Side chains at a nanobody interface with a nucleotidyltransferase domain

The target, a polymerase beta nucleotidyltransferase domain-containing protein from Planctomycetota: MAAELNQDILKTINAYLNVLREHHLSFESVWLFGSFAENRAFEDSDIDIAMVMTGVENKFYKELELTKYRRGVDSRIEPHIINADDIDSPLYKEVTKRGIRIA

The starting nanobody (VHH): QVQLQESGGGSVQAGGSLTLSCAASGYTFSDLVMGWFRQAPGKENEGVAAITANGGLTTYADSVKGRFTISRDNAKDTVYLRMNSLKPEDTAIYYCASNTEFTLDPGEYDYWGQGTQVTVSS

The two are predicted to dock like this:
């Protein structure tokens, strides 16, 4: 059964992705996972977004940069990086099993 | 590469129901976000509903929430719009469209069908 995503949530996700694109970040794919993808989100649930990227040398610093960009958009956004060449990561497995590709 | 063909439009009285279908041909239907859009005379094209490639997420314009349901059957390369409780303001040409990003913004959609007329009389 499909989860219905409210327009407000979808618009804030897309606004965030647009901010990232304005800062010249690009992605192989973008996935929604966690409570919003599994139709169990509450009003204050995190909006978990996984971004599959190439060429990331330091995942920690890149995630800090992505977290900075949620300012002025929506503080519920939780960005996560998946390195495109690390298919063994627990996050990659969760995202491909339970997540939904949105871009 | 993707060709889209809508069907199921017609005339109905207010309060009635219609189901639109959109048949896709091409290699990649199951990789595509599908959306329904509509344009009434003198109005801008507006997003009605969209569904992700695997069917896991849907979204709707506020004006149709609770009345319209989008669904897809990837085995048949078909997306549907079930429209209940139709109102005269739902009168429009309805288009199906496809792209790779989950959105109701018509500007993000790459491939469009020809459109099917829905007319709701009071």
């Amino acid at each position: 059964m499909a989860a219905e995503l409210n327009q407000d949530i979808l618009k804030t996700i897309n606004a965030y992705l647009n901010v990232l694109r304005e800062h010249h970040l690009s992605f192989e794919s973008v996935w929604l996972f966690g409570s919003f993808a599994e139709n169990r989100a509450f009003e204050d649930s995190d909006i978990d977004i996984a971004m599959v990227m190439t060429g990331v040398e330091n995942k920690f610093y890149k995630e800090l940069e992505l977290t900075k960009y949620r300012r002025g958009v929506d503080s519920r956004i939780e960005p996560h990086i998946i390195n495109a060449d690390d298919i063994d990561s627990p996050l990659y497995k969760e995202v491909t099993k339970r997540g939904i590709r949105i871009a | 590469q993707v060709q889209l063909q809508e069907s199921g439009g017609g005339s109905v009285q207010a309060g009635g129901s219609l189901t639109l279908s959109c048949a896709a041909s091409g290699y990649t239907f199951s990789d595509l976000v599908m959306g329904w859009f509509r344009q009434a005379p003198g109005k801008e094209n507006e997003g009605v509903a969209a569904i992700t490639a695997n069917g896991g997420l849907t979204t709707y314009a506020d004006s149709v929430k609770g009345r319209f349901t989008i669904s897809r059957d990837n085995a048949k390369d078909t997306v549907y719009l079930r429209m209940n409780s139709l109102k005269p303001e739902d009168t429009a040409i309805y288009y199906c469209a496809s792209n790779t990003e989950f959105t109701l913004d018509p500007g993000e959609y790459d491939y469009w069908g020809q459109g099917t007329q829905v007319t709701v009389s009071s």

The site spans the target's N-terminal loop (A2 to N6), the following helix (Q7 to R21) and the C-terminal stretch ending in a strand (I100 to A103), with W31 and A37 nearby. Numbering is sequential along each chain, with no antibody scheme. All structures and outcomes here are inferred from computer models, not measured. Every replacement is in the nanobody and is made on the baseline, the best design so far.

1. In CDR2, T58 makes backbone hydrogen bonds with target A3 and L5, while T59 bonds to the L5 backbone and rests against L10. What follows from T to N at both positions 58 and 59?

Prediction: The pair is strongly disfavored by the calculation, and no reliable pose emerges. Asparagine is more polar and lacks threonine's methyl group, so it may fit poorly beside these leucines.

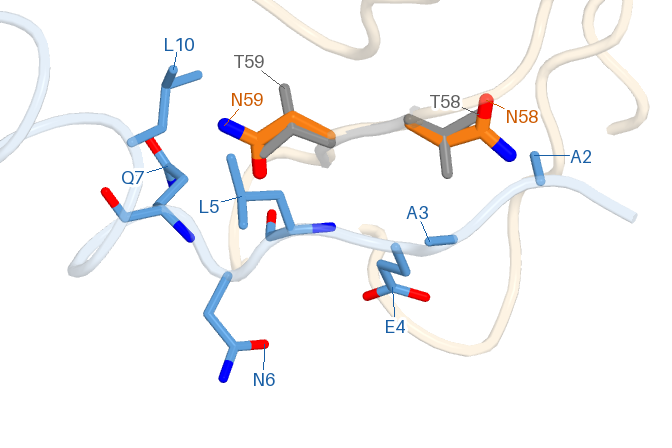
T to N at 58 and 59, laid onto the baseline pose near target A3, L5 and L10, with old side chains gray, new ones orange and target residues blue. Only one of the repeated predictions is pictured each time, with dashes for its possible hydrogen bonds; the text counts only contacts that most of the models share.

2. G56 shares a backbone hydrogen bond with target A3, and L57 contacts target A3, L32 and I100. How do G to V at position 56 and L to W at position 57 fare?

Prediction: The variant ranks much worse and cannot be placed with confidence. A branched valine beside a bulky tryptophan may crowd the backbone pairing.

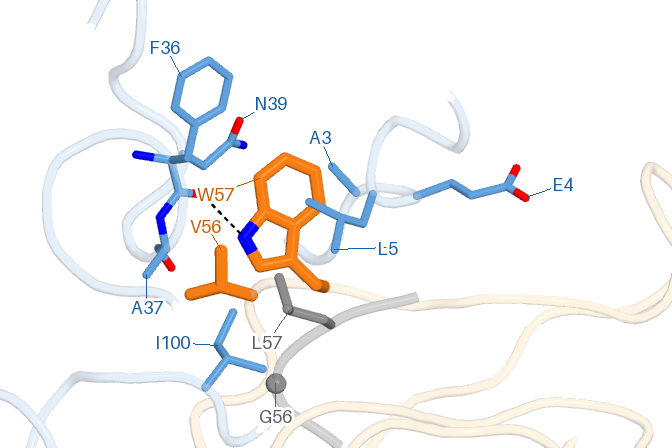
G to V at 56 and L to W at 57, near target A3, A37 and I100.

3. T58 pairs with the target's N-terminal backbone, and L104 in CDR3 leans on target Q7. What about T to S at position 58 with L to S at position 104?

Prediction: This is a far poorer predicted binder, with no dependable pose. Serine could preserve backbone bonds, so losing the leucine's surface is a plausible cause.

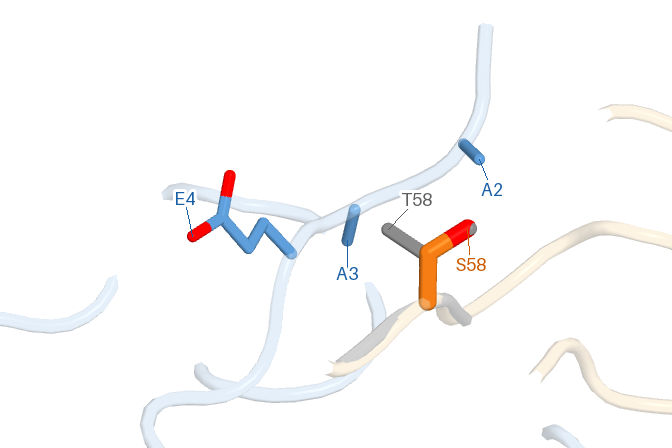
T to S at 58, laid onto the baseline pose beside target A2, A3 and E4.

4. G56 and T58 both hydrogen-bond to the target through their backbones. What is the effect of G to R at position 56 and T to A at position 58?

Prediction: The pair is predicted to be beneficial and becomes the baseline. The backbone bonds survive, although L57 loses target L32. R56 also bonds to the backbone of target A37, R98 and G99 and lies against I100. Its long side chain, tipped with hydrogen-bond donors, probably supplies the gain, though neither replacement is tested alone.

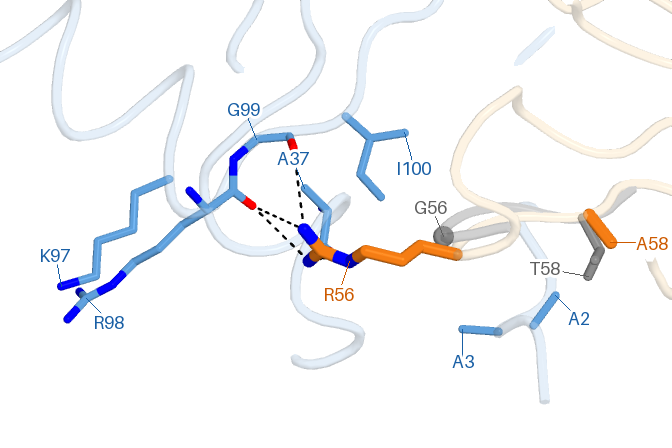
G to R at 56 and T to A at 58, with target A3, A37, R98, G99 and I100.

5. N54 only grazes target G99 and I100. In CDR3, F102 sits against target L5, L10 and I102, and its backbone bonds to N14 and I102. How do N to L at position 54 and F to V at position 102 compare with the baseline?

Prediction: They rank far worse, leaving the pose uncertain. Valine is probably too short to span that hydrophobic patch.

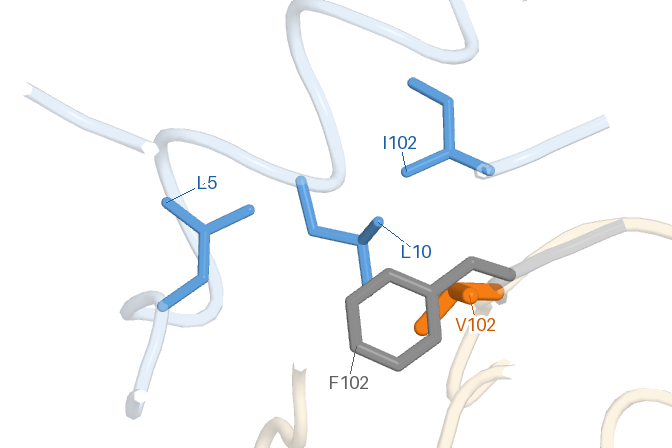
F to V at 102, near target L5, L10 and I102.

6. Next to F102 and its hydrophobic contacts, T103 brushes target L10 and N14. What happens with F to V at position 102 and T to L at position 103?

Prediction: The calculation strongly disfavors them and finds no trustworthy pose. A larger neighbor apparently cannot stand in for the ring.

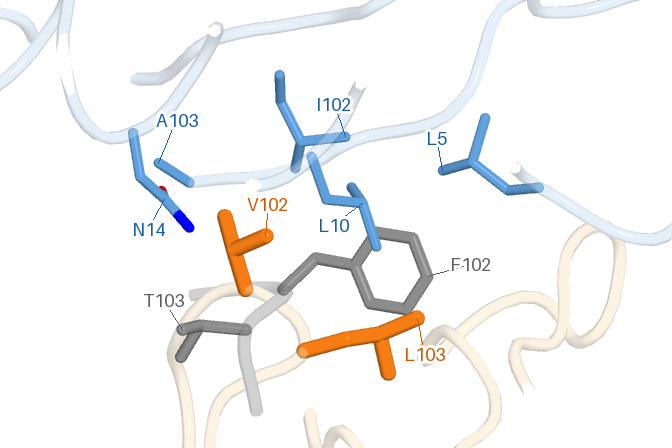
F to V at 102 and T to L at 103, near target L10, N14 and I102.

7. With F102 on the same patch and T103 at its edge, how do F to L at position 102 and T to S at position 103 perform?

Prediction: The result is a much poorer predicted binder. L102 keeps the backbone bonds and target L10 but loses its packing on L5 and I102, while S103 remains marginal. Hydrophobicity without the ring's breadth seems insufficient.

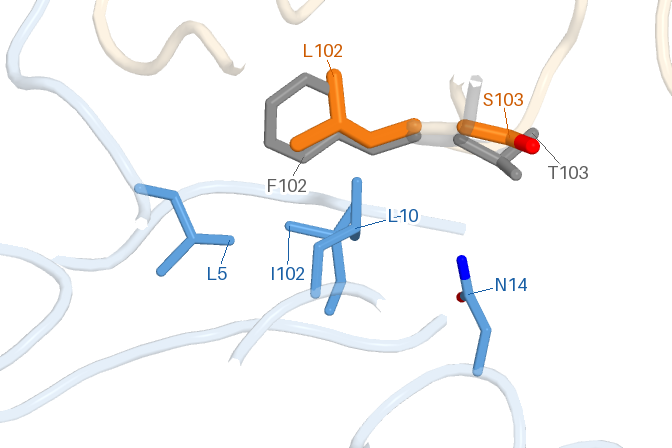
F to L at 102 and T to S at 103, with target L5, L10, N14 and I102.

8. T52 touches target I100, and N99 has no lasting target contact. What comes of T to V at position 52 and N to T at position 99?

Prediction: The design ranks better, and both replacements join the baseline. V52 still meets target I100, and T99 stays out of contact. Trading a hydroxyl for a methyl may suit that isoleucine, but the contacts alone do not explain the gain.

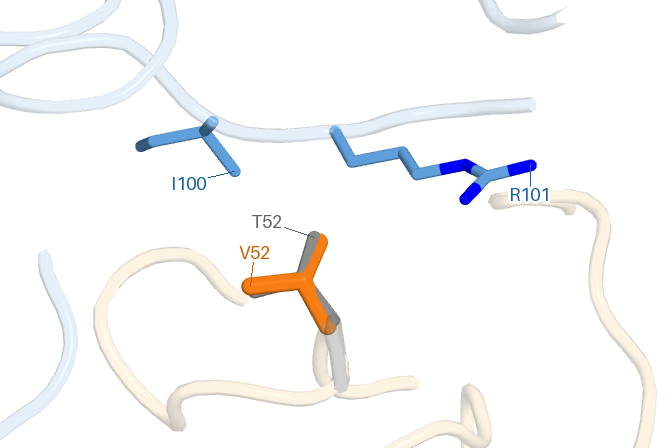
T to V at 52, beside target I100 and R101.

9. R56 bonds to the backbone of target A3, A37, R98 and G99, and F102 covers target L5, L10 and I102. How do R to Y at position 56 and F to I at position 102 rank?

Prediction: They rank far worse, without a credible pose. Losing either arginine's donors or phenylalanine's broad face could be responsible.

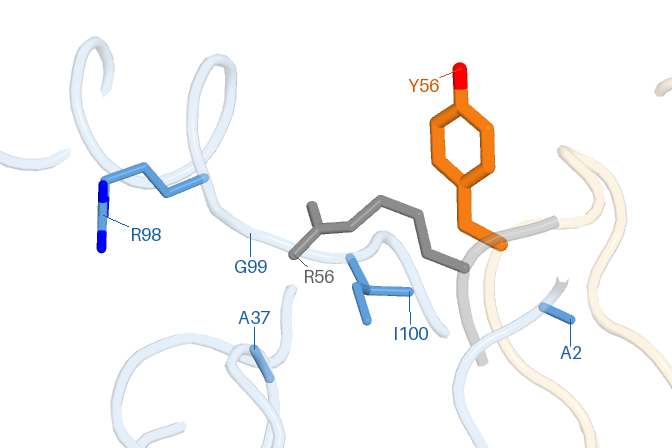
R to Y at 56, near target A37, R98, G99 and I100.

10. F102 occupies the hydrophobic patch, and L104 touches target Q7. What follows from F to G at position 102 and L to V at position 104?

Prediction: The pair is predicted to be highly deleterious, and the pose is unresolved. Glycine presumably leaves the patch bare and loosens the loop.

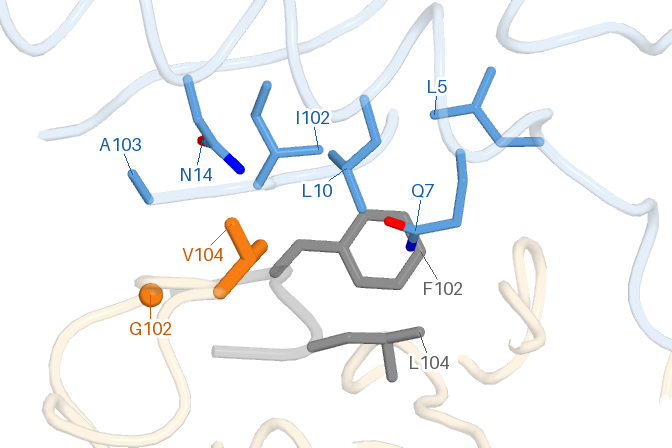
F to G at 102 and L to V at 104, laid onto the baseline pose near target L5, Q7, L10 and I102.

11. L57 now contacts target A3, L5 and I100, with F102 also on L5. What is the effect of L to I at position 57 and F to L at position 102?

Prediction: This is a poorer predicted binder. I57 keeps only target I100, and L102 shifts to target I100 and the backbone of target R101. R56 loses target R98, G99 and I100. The altered shapes appear to displace both loops.

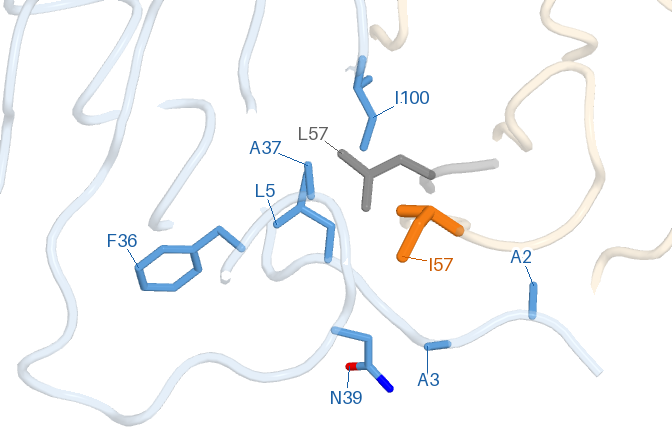
L to I at 57, with target A3, L5 and I100.

12. N54 skims target G99 and I100, while R56 bonds to the backbone of target A37, R98 and G99. How do N to V at position 54 and R to F at position 56 fare?

Prediction: They are heavily disfavored. V54 gains target W31 and a backbone bond with target R101, and F56 meets A2 while still pairing with A3. These contacts apparently cannot offset arginine's side-chain hydrogen bonds, which phenylalanine cannot make.

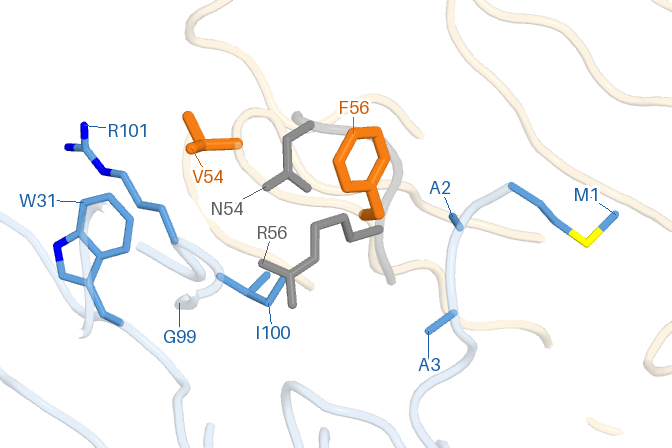
N to V at 54 and R to F at 56, with target A2, A3, W31 and R101.

13. R56 reaches target R98 and G99, and L57 lies against target A3, L5 and I100. What about R to N at position 56 with L to G at position 57?

Prediction: The variant ranks worse. N56 keeps target A3 and bonds to the K97 and G99 backbone, but G57 makes only glancing contact. Asparagine seems to cover part of arginine's role, while glycine gives up the packing.

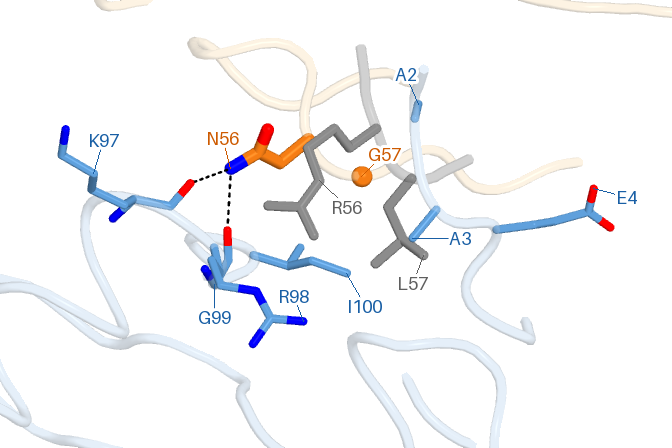
R to N at 56 and L to G at 57, with target A3, K97, G99 and I100.

14. G55 hardly reaches target A2, and R56 has its backbone partners around target G99. What happens with G to R at position 55 and R to I at position 56?

Prediction: The calculation strongly disfavors the pair and gives no reliable pose. An arginine moved along by one residue may point the wrong way, or the turn may need glycine's flexibility.

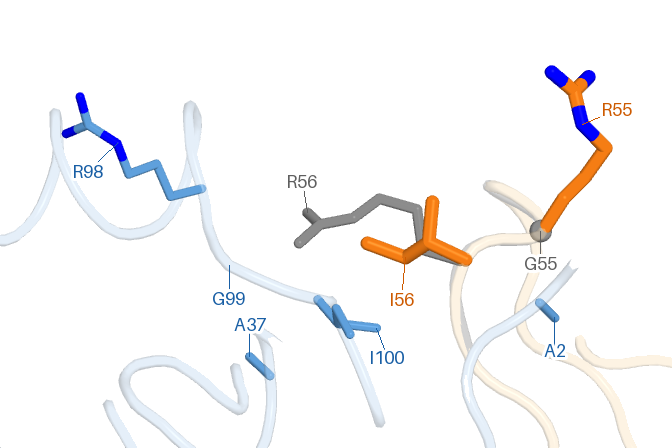
G to R at 55 and R to I at 56, near target A2, R98 and G99.

15. R56 bonds to target A37, R98 and G99, and L57 touches target A3, L5 and I100. How do R to Y at position 56 and L to F at position 57 perform?

Prediction: They make a far poorer predicted binder. Y56 retains only the A3 bond, while F57 adds target A37, E38 and N39. In CDR3, E101 loses its salt bridge to target R21 and F102 loses its backbone bonds, suggesting that the adjacent rings shift the whole nanobody.

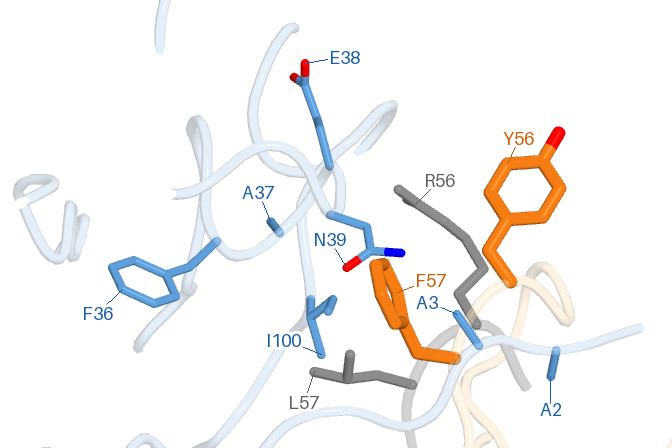
R to Y at 56 and L to F at 57, with target A3, A37, E38, N39 and I100.

16. V33 in CDR1 has no stable target contact, V52 touches target I100, and E101 forms a salt bridge with target R21. What comes of V to D at position 33, V to A at position 52 and E to Y at position 101?

Prediction: The combination is predicted to be deleterious. D33 stays out of contact, A52 keeps target I100, and Y101 trades the salt bridge for packing on target R101 to A103. R56 loses target R98, G99 and I100 as partners and sits near R98's like charge, which may contribute.

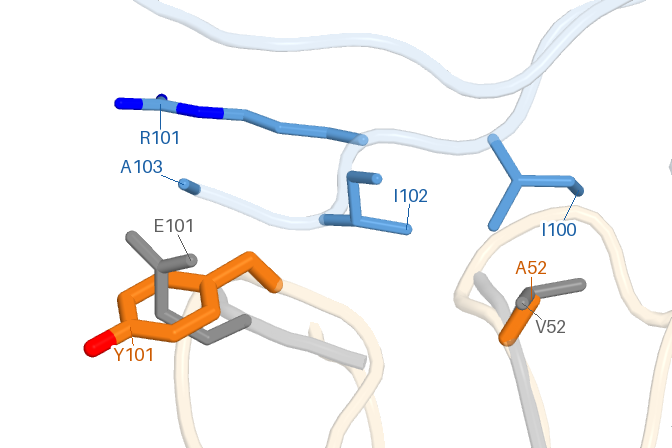
V to A at 52 and E to Y at 101, with the baseline laid onto the new pose beside target I100 to A103.

17. L57 rests on target A3, L5 and I100, and L104 on target Q7. How do L to S at position 57 and L to W at position 104 rank?

Prediction: They rank much worse. S57 bonds to the target A3 backbone and keeps I100, while W104 bonds to Q7 and reaches K11. However, V52 and R56 both lose target I100, so weaker hydrophobic packing may outweigh the additions.

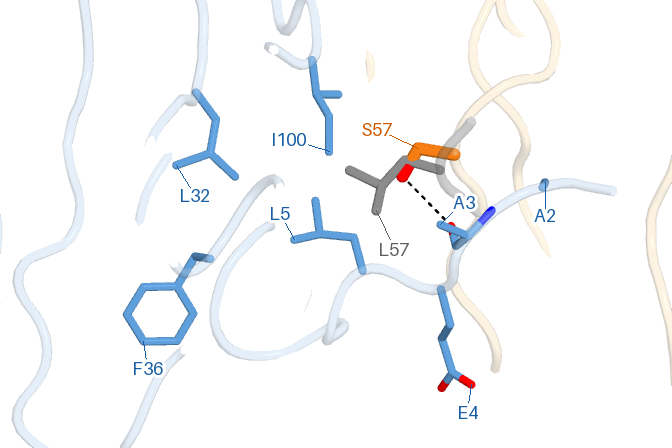
L to S at 57, with target A3, L5 and I100.

18. N54 grazes target G99 and I100, L57 contacts target A3, L5 and I100, and E101 pairs with target R21. What follows from N to D at position 54, L to F at position 57 and E to R at position 101?

Prediction: This is a better predicted binder and becomes the baseline. D54 has no persistent contact, and F57 covers target A3 and I100. The nanobody's R101 hydrogen-bonds to target N14 and N18 and lies along N14 and L17. It nears the like charge of target R21, but E108 takes over that salt bridge. R56 exchanges target R98 for K97 and, like V52, leaves I100, which F102 now touches. The new helix contacts plausibly help, though the three replacements cannot be separated.

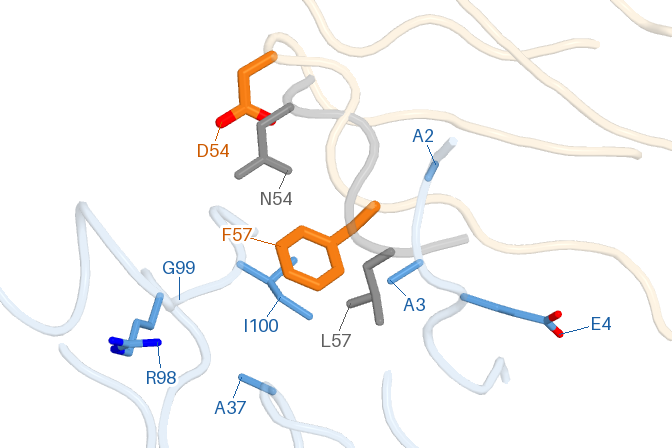
N to D at 54 and L to F at 57, near target A3, G99 and I100.

19. The nanobody's R101 engages target N14, L17 and N18, and F102 covers target L5, L10, I100 and I102. What is the effect of R to H at position 101 and F to Y at position 102?

Prediction: The pair is disfavored by the calculation. Y102 preserves phenylalanine's contacts, but H101 keeps only a bond to target N14, and R56 loses target K97. Histidine's shorter reach is the likelier cause, although the added hydroxyl may also cost something.

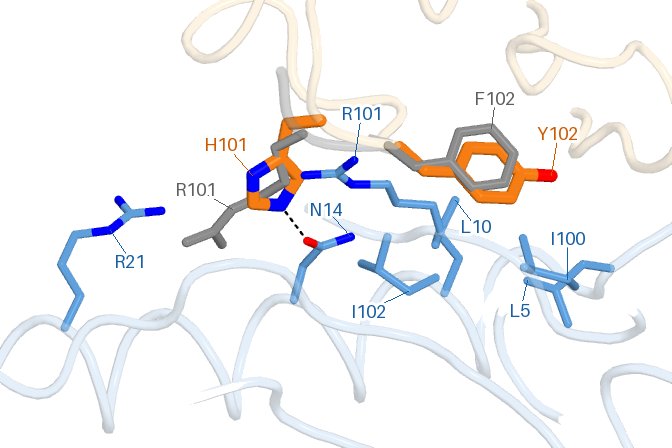
R to H at 101 and F to Y at 102, with target L5, L10, N14, R21 and I102.

The best design comes from round 18 and ranks far better than the start, with a confidently modelled interface. It carries V52, D54, R56, F57, A58, T99 and R101.

Its sequence: QVQLQESGGGSVQAGGSLTLSCAASGYTFSDLVMGWFRQAPGKENEGVAAIVADGRFATYADSVKGRFTISRDNAKDTVYLRMNSLKPEDTAIYYCASTTRFTLDPGEYDYWGQGTQVTVSS

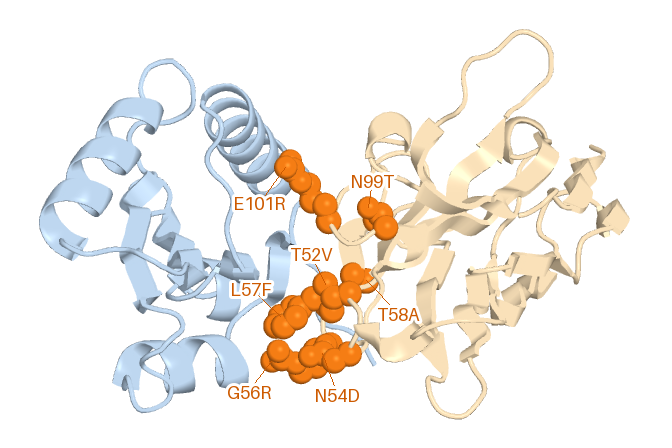
The final complex, with the target pale blue, the nanobody pale orange and side chains that differ from the start as orange spheres.

Because replacements always come in groups, single-position preferences are inferences. The predictions favor a CDR2 whose residues 56, 58 and 59 bond to the backbone of target A3 and L5, with alanine sufficient at 58. They favor arginine at 56, reaching the target backbone around G99, and leucine or phenylalanine at 57 against target A3 and I100. Framework residues Y60 and K65 meet target E4, the lysine through a salt bridge.

In CDR3, the predictions favor phenylalanine at 102 on the patch of target L5, L10, I100 and I102, and leucine at 104 against target Q7. Position 101 suits a long hydrogen-bond donor along target N14, L17 and N18, with E108 balancing target R21. The calculations disfavor designs with a nonaromatic residue at 102, an aromatic or branched hydrophobic residue at 56, or a very small residue at 57, even when these bring new contacts elsewhere.